# Side-chain changes in a minibinder against zebrafish leucine-rich repeat-containing protein 57

The target is leucine-rich repeat-containing protein 57 from Danio rerio.

Target sequence: MGNSALKAHLETSQKTGVFQLTGKGLTEFPEDLQKLTANLRTVDLSNNKIEELPAFIGSFQHLKSFTISCNKLTSLPNDIGKLKKLETLILNGNQLKQLPSSIGQLKSLRTLSLSGNQFKEFPSGLGTLRQLDVLDLSKNQIRVVPAEVAELQAIEINLNQNQISSVTQEVSRTPRLKVLRLEENCLELSSIPLSILTDSQVSLLSVEGNLFEVKKMRDLEGYDKYMERFTATKKKFA

Starting binder: MTPRSKRNRAEAQQKMALLAQASAAGASNQEMKDLFAALAEELREAADNDDDLTDDDRDDVAEMIIIARDEAYRLMQQ

Structure prediction before any mutation:
Amino acid sequence: MGNSALKAHLETSQKTGVFQLTGKGLTEFPEDLQKLTANLRTVDLSNNKIEELPAFIGSFQHLKSFTISCNKLTSLPNDIGKLKKLETLILNGNQLKQLPSSIGQLKSLRTLSLSGNQFKEFPSGLGTLRQLDVLDLSKNQIRVVPAEVAELQAIEINLNQNQISSVTQEVSRTPRLKVLRLEENCLELSSIPLSILTDSQVSLLSVEGNLFEVKKMRDLEGYDKYMERFTATKKKFA
Amino acid sequence: MTPRSKRNRAEAQQKMALLAQASAAGASNQEMKDLFAALAEELREAADNDDDLTDDDRDDVAEMIIIARDEAYRLMQQ
Repeated sequence: MGNSALKAHLETSQKTGVFQLTGKGLTEFPEDLQKLTANLRTVDLSNNKIEELPAFIGSFQHLKSFTISCNKLTSLPNDIGKLKKLETLILNGNQLKQLPSSIGQLKSLRTLSLSGNQFKEFPSGLGTLRQLDVLDLSKNQIRVVPAEVAELQAIEINLNQNQISSVTQEVSRTPRLKVLRLEENCLELSSIPLSILTDSQVSLLSVEGNLFEVKKMRDLEGYDKYMERFTATKKKFA
Repeated sequence: MTPRSKRNRAEAQQKMALLAQASAAGASNQEMKDLFAALAEELREAADNDDDLTDDDRDDVAEMIIIARDEAYRLMQQ
């Protein structure tokens, strides 16, 4: 990257708090961003070829939004957990297989998007994210929604386009869950936990593209209760 | 529904109308994503600056943002 062009960009970002450098073929996280750790609130490095984040990522004490979609990340450093003001972390289209244990330290995180990665298991350690509203794990290789999902605070969990064939009955106890997306998975009708229909706050359960006709959902215990929640929610926001 | 929830719903409906207007005007998918992100931030900041909101009110705002995102994606597919 040309030094004078980058310097001008850095000077602009120092004033705005926003650094965007997308689609430039970057192979490394820009080290010069260390100069802006006191200023930056938003960083977008999407559509580059970055393979890892540096330890100084944790020094962006005011960072609210970090997007680094469509790069080549295979892991995140533990230093990511130091981003105490981070509200939005978008990591779509990378090569992640697991999260660092420090991910649970992101106490302000509202949105975590990991769509299009290489997760084979539902990631652990997210239950401590007390502010989490949206968890997007679509387009991974996850096979099971495990009991630990009940620890999550998310209002929406998107698991579309995975390989899920088993969903824990404990999902109905997820305290704030209203939207559960399971489209294009490997579910049979018997895989649907009846408690999510009868005994939960879920108002949108999407299951199109699985191993059963969606119309058969009408035969399940609790379907009418679920449809009442679905209909009420649509009226609330129409 | 509390008076605050009615106000939050009205703001969300207004923001969904702005998304529809941008789509009708030919906004690109990236412009739609950027517009949604800006509108979502406005809703979050308004909620965060209101010390009187209950936990249920904050959940309503989060759900409204999810619904607005779904609408933005639907419009981008037209």

All structures and binding effects here are computed rather than measured, so read them as predictions.

## E63M

Binder E63, in helix 3, forms a salt bridge with target K178 and rests against F237. Is the E63M variant predicted to bind worse?

Result: No, better. M63 nestles among target I155, K178, V179 and F237, a largely hydrophobic patch that probably suits methionine better than a carboxylate. This becomes the current lead.

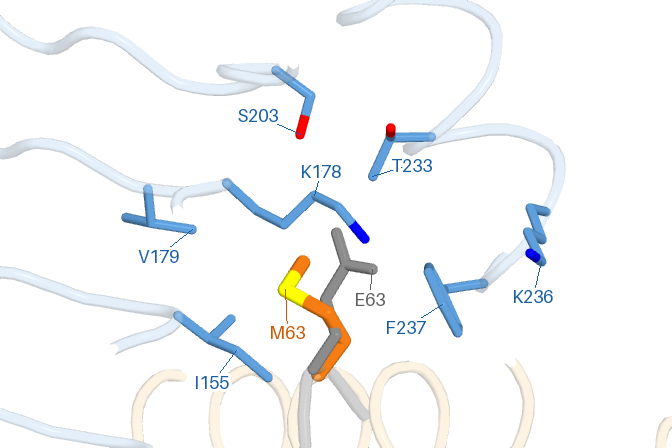
E63M with target I155, K178, V179 and F237; the old side chain is gray, the new one orange and target residues blue. Here and below, any dashes link polar atoms that lie close in one sampled model; only those that persist from model to model count as bonds in the text.

## E45W, D48W and R58D

In binder helix 2, E45 pairs with target K64 and D48 with target R110; R58, in helix 3, has no steady partner. Is predicted binding preserved with E45W, D48W and R58D?

Result: No, it is greatly reduced. None of the new residues holds a contact, and binder E41 also loses target K64. Losing these charge pairs together is the likely cost.

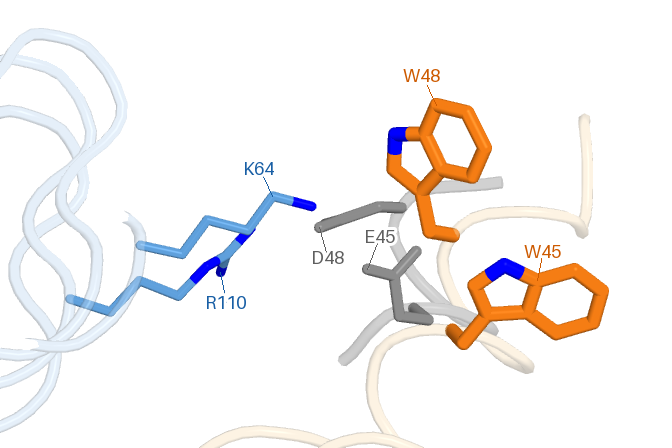
D48W and E45W with target K64 and R110.

## Q13S, R58E and R69N

Binder Q13, in helix 1, hydrogen-bonds to the backbone of target A238. In helix 3, R58 is free, while R69 pairs with target E156 near R181. How would you characterise predicted binding with Q13S, R58E and R69N?

Result: Severely impaired. S13 keeps the hydrogen bond, but E58 and N69 lack partners, and helix 2 loses target K64. The missing bridge to target E156 may matter, though no variant isolates it.

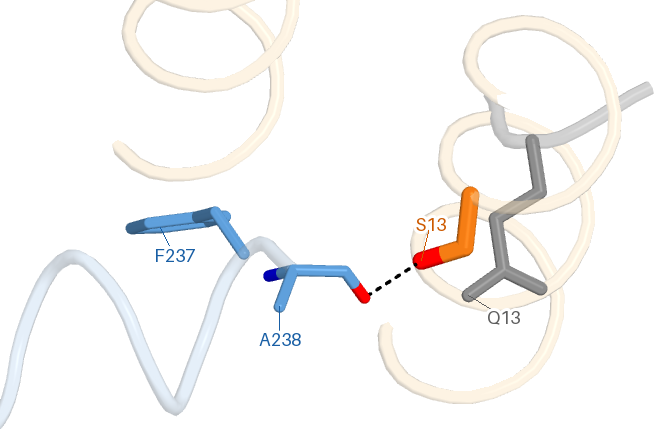
Q13S with target F237 and A238.

## R9Q, E45R and R58D

Binder R9, in helix 1, lies against target K236 and hydrogen-bonds to its backbone. Binder E45 pairs with target K64, and binder R58 is free. Should we expect worse binding from R9Q, E45R and R58D?

Result: Yes, worse. Q9 only grazes the target. R45 pairs with target E87 and D58 with target R176, but R45 also approaches target K64 and R110, where repulsion may offset those gains.

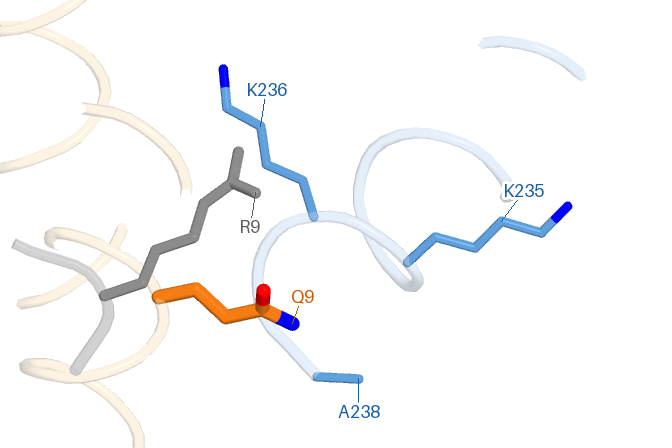
R9Q with target K235, K236 and A238.

## M1L

M1, at the binder's N-terminus, makes no lasting contact. Does the M1L variant preserve predicted binding?

Result: Yes, essentially. L1 reaches target K236, a contact that seems to add little alone. The current lead still carries only E63M.

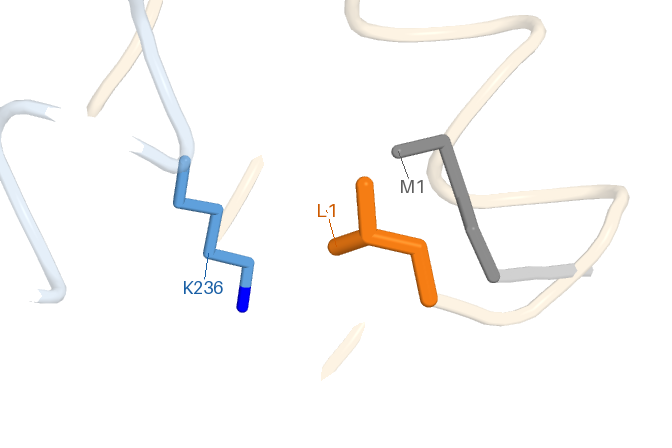
M1L with target K236.

## A47D

Binder A47, in helix 2, has no steady target partner. What is the predicted binding outcome of A47D?

Result: Impaired binding. D47 finds no partner either, and binder I66 loses touch with target I155. The contacts offer no direct explanation.

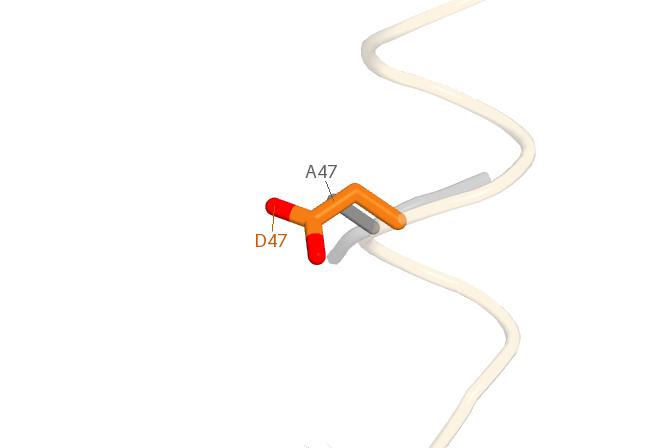
A47D, with no target residue near enough to draw.

## D60Y

Binder D60, in helix 3, forms a salt bridge with target K236 and touches F237. Is D60Y expected to bind worse?

Result: Yes, worse. Y60 touches both residues but cannot form the bridge, suggesting that charge matters more than bulk here.

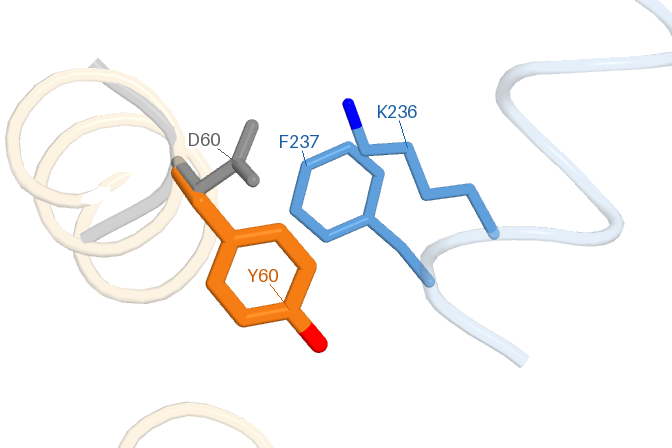
D60Y with target K236 and F237.

## R58D, M63W and I67W

In binder helix 3, R58 is free, M63 occupies the hydrophobic patch, and I67 touches target F237. Is modelled binding preserved with R58D, M63W and I67W?

Result: No, it falls sharply. Both tryptophans reach target F237, but W63 loses target I155, and helix 2 loses its bridges to target K64 and R110. The large rings may shift how the binder sits.

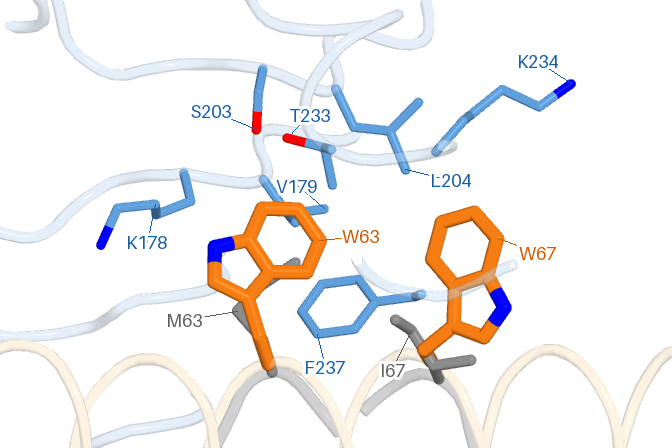
M63W and I67W with target K178, V179, T233 and F237.

## D59Q

Binder D59, in helix 3, touches target I155 and pairs with R176. How would you describe predicted binding for D59Q?

Result: About unchanged. Q59 lies against target I155, R176 and K178, while binder E41 and E45 gain bridges to target R41. The charge at position 59 appears dispensable.

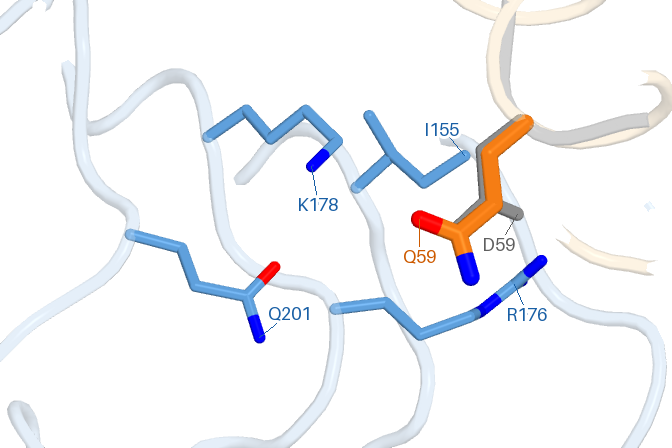
D59Q with target I155, R176 and K178.

## D48E, R58W and I66R

Binder D48 pairs with target R110. In helix 3, R58 is free and I66 sits against target V134, I155 and E156. Is the D48E, R58W, I66R variant predicted to bind worse?

Result: Yes, far worse. The binder cannot be placed reliably, so its contacts are unknown. Putting charged R66 against hydrophobic side chains is one possible cause.

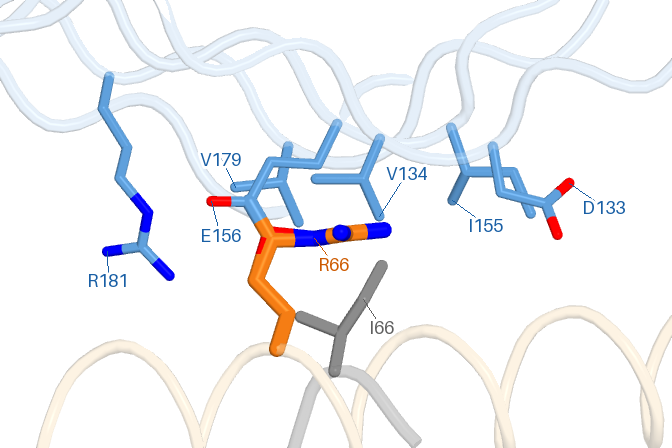
I66R with target V134, I155 and E156.

## E45N

Binder E45 forms a salt bridge with target K64. Does predicted binding survive E45N?

Result: Yes, essentially intact. N45 has no steady contact, while binder D59 gains a bridge to target K178. Losing the E45 bridge therefore seems insufficient to explain the earlier declines.

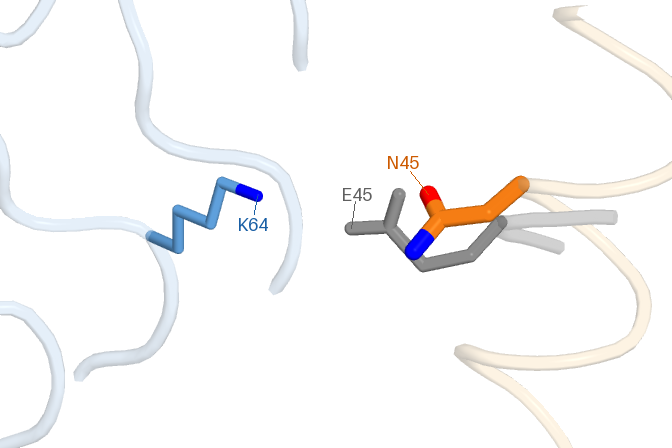
E45N with target K64.

## E11M, D34G and R58V

Binder E11, D34 and R58, in helices 1, 2 and 3 respectively, all lack steady target contacts. What binding outcome is predicted for E11M, D34G and R58V?

Result: Little difference. The replacements do not engage the target either, which probably explains the tolerance.

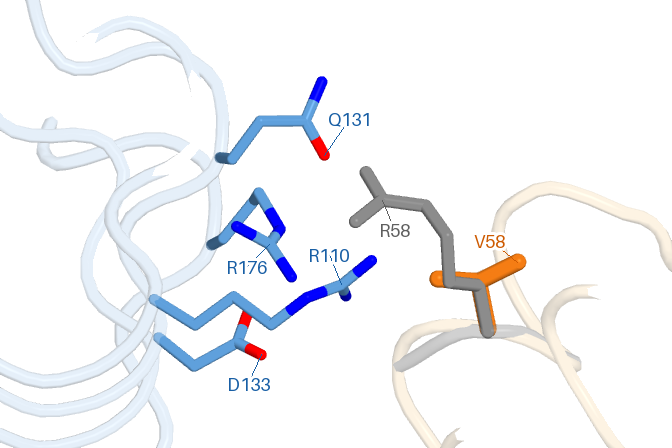
R58V with target R110, Q131, D133 and R176.

## R9Q

Binder R9 leans on target K236 and hydrogen-bonds to its backbone. Is R9Q alone expected to bind worse?

Result: No, about equally. Q9 keeps the hydrogen bond, so arginine seems unnecessary. The earlier decline involving R9Q probably came from its companion changes or the combination.

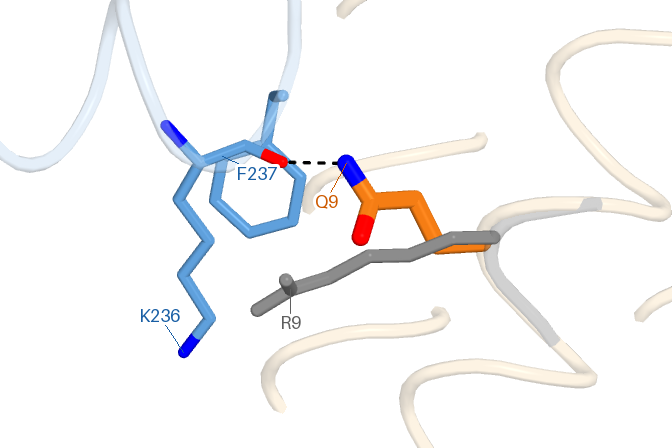
R9Q with target K236 and F237.

## D59E

Binder D59 contacts target I155 and bridges to R176. Is predicted binding preserved when D59E lengthens the side chain?

Result: Yes, essentially. E59 still touches both, and its salt bridge moves to target K178. Neighbouring positive residues apparently offer interchangeable partners.

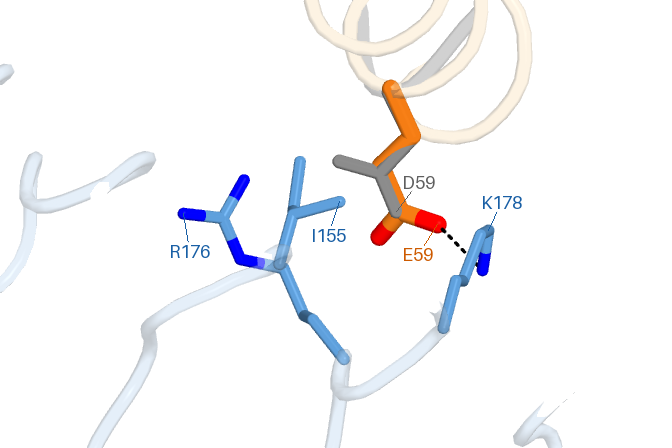
D59E with target I155, R176 and K178.

## M1L, S5D and K6R

Binder M1, and S5 and K6 in helix 1, have no lasting target contacts. How would you characterise predicted binding with M1L, S5D and K6R?

Result: Improved. L1 and D5 touch target K236, with D5 forming a salt bridge, while R6 stays free. Binder R9 gains contacts with target K235 and A238. Since M1L alone changes little, S5D is a plausible contributor, though it is not isolated. All three join E63M in the current lead.

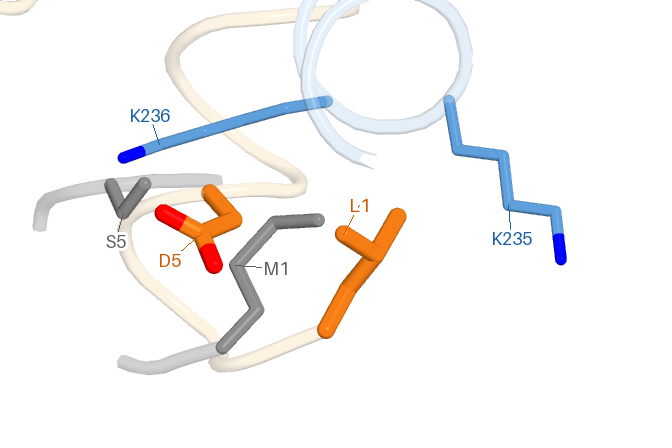
M1L and S5D with target K235 and K236, the old binder overlaid on the new pose.

## D5S and E42A

Binder D5 now pairs with target K236; binder E42, in helix 2, has no steady partner. Is the D5S, E42A variant predicted to bind worse?

Result: Yes, worse. S5 loses its hold, and binder R9 no longer rests on target K236 and F237. This fits a role for D5, although E42A may contribute.

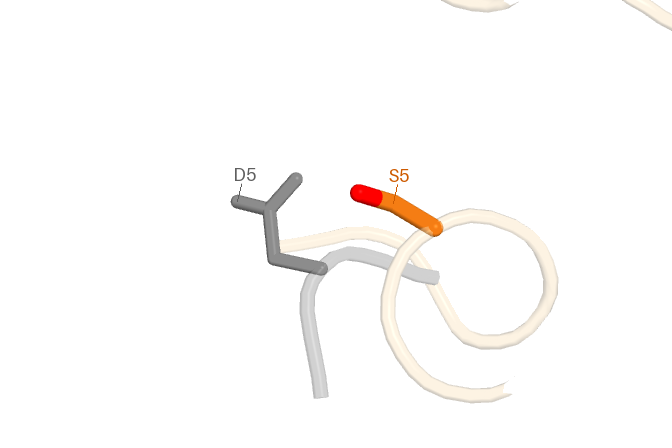
D5S, the old binder overlaid on the new pose, with no target residue near enough to draw.

## A17G

Binder A17, in helix 1, makes no steady target contact. Is modelled binding preserved with A17G?

Result: Yes, essentially. G17 is also unengaged. Binder L1 loses target K236 and binder E41 loses target K64, apparently at little cost. The current lead keeps alanine.

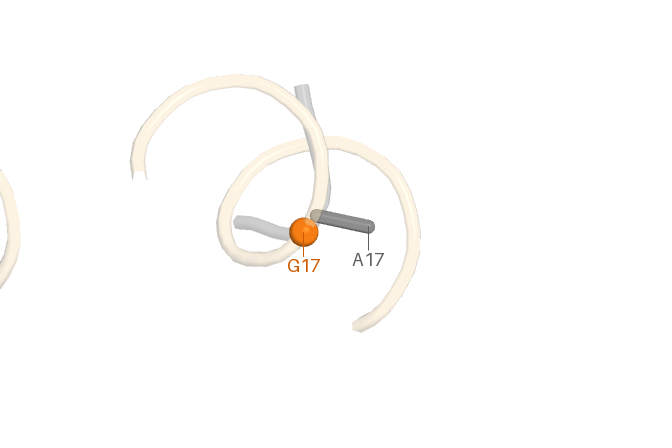
A17G, with no target residue within drawing range.

## A62I, I66Y and D70S

In binder helix 3, A62 touches target D133, I66 meets target V134, I155 and E156, and D70 pairs with target R181 near E156. What binding outcome is predicted for A62I, I66Y and D70S?

Result: Severely impaired binding, with no dependable model of the complex. Crowding by the larger residues or loss of the salt bridge could be responsible, but these cannot be separated.

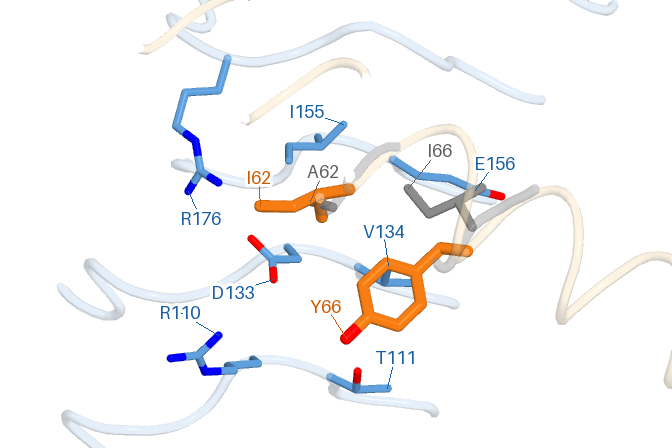
I66Y and A62I with target D133, V134, I155 and E156.

## A12L and Q77A

Binder A12, in helix 1, only brushes target F237; binder Q77, in helix 3, has no steady contact. Is the A12L, Q77A variant expected to bind worse?

Result: No, better. L12 settles against target F237, although binder D5 loses its salt bridge. Fuller coverage of the aromatic ring is the likely reason, but Q77A is not tested separately. Both changes enter the current lead.

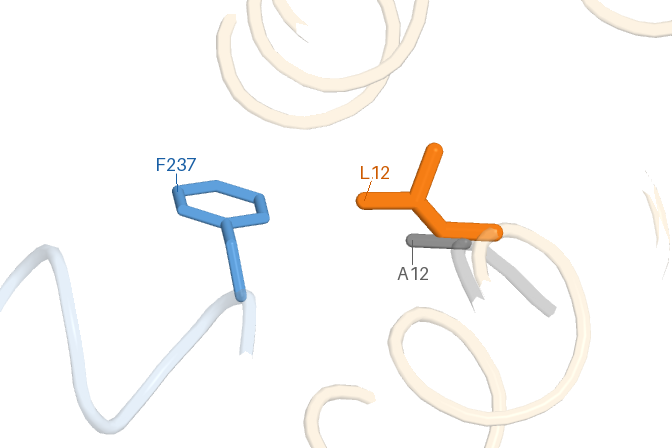
A12L with target F237.

## What this target wants

The best design carries M1L, S5D, K6R, A12L, E63M and Q77A. It has a confidently modelled interface and is predicted to bind far better than the start.

Final binder: LTPRDRRNRAELQQKMALLAQASAAGASNQEMKDLFAALAEELREAADNDDDLTDDDRDDVAMMIIIARDEAYRLMAQ

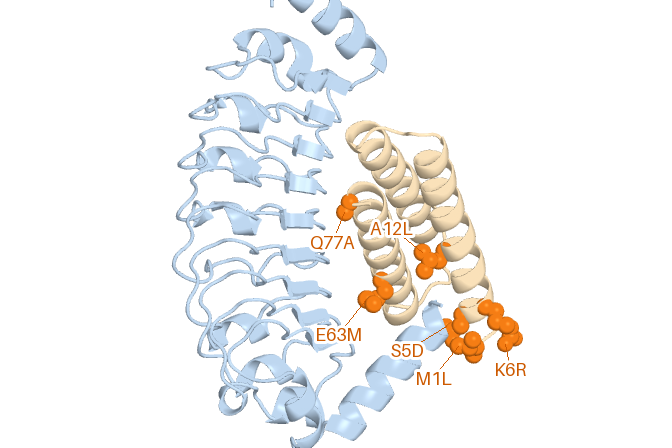
The final complex, with the target pale blue, the binder pale orange and side chains differing from the start as orange spheres.

The predictions favor medium-sized hydrophobic side chains around target F237, supplied by binder L12, M63, M64 and I67, with binder I66 against target V134 and I155. Methionine at 63 has the clearest support.

Around this core, they favor acidic binder residues near target K236, namely D60 and probably D5. The best design also keeps binder D48, R69 and D70 paired with target R110, E156 and R181 respectively, though none is tested alone. Binder positions 9, 45 and 59 tolerate neutral polar replacements.

The predictions argue against tyrosine at 60 and aspartate at 47. They also disfavor combinations that put bulky or charged residues into the helix 3 core, or that remove several salt bridges at once.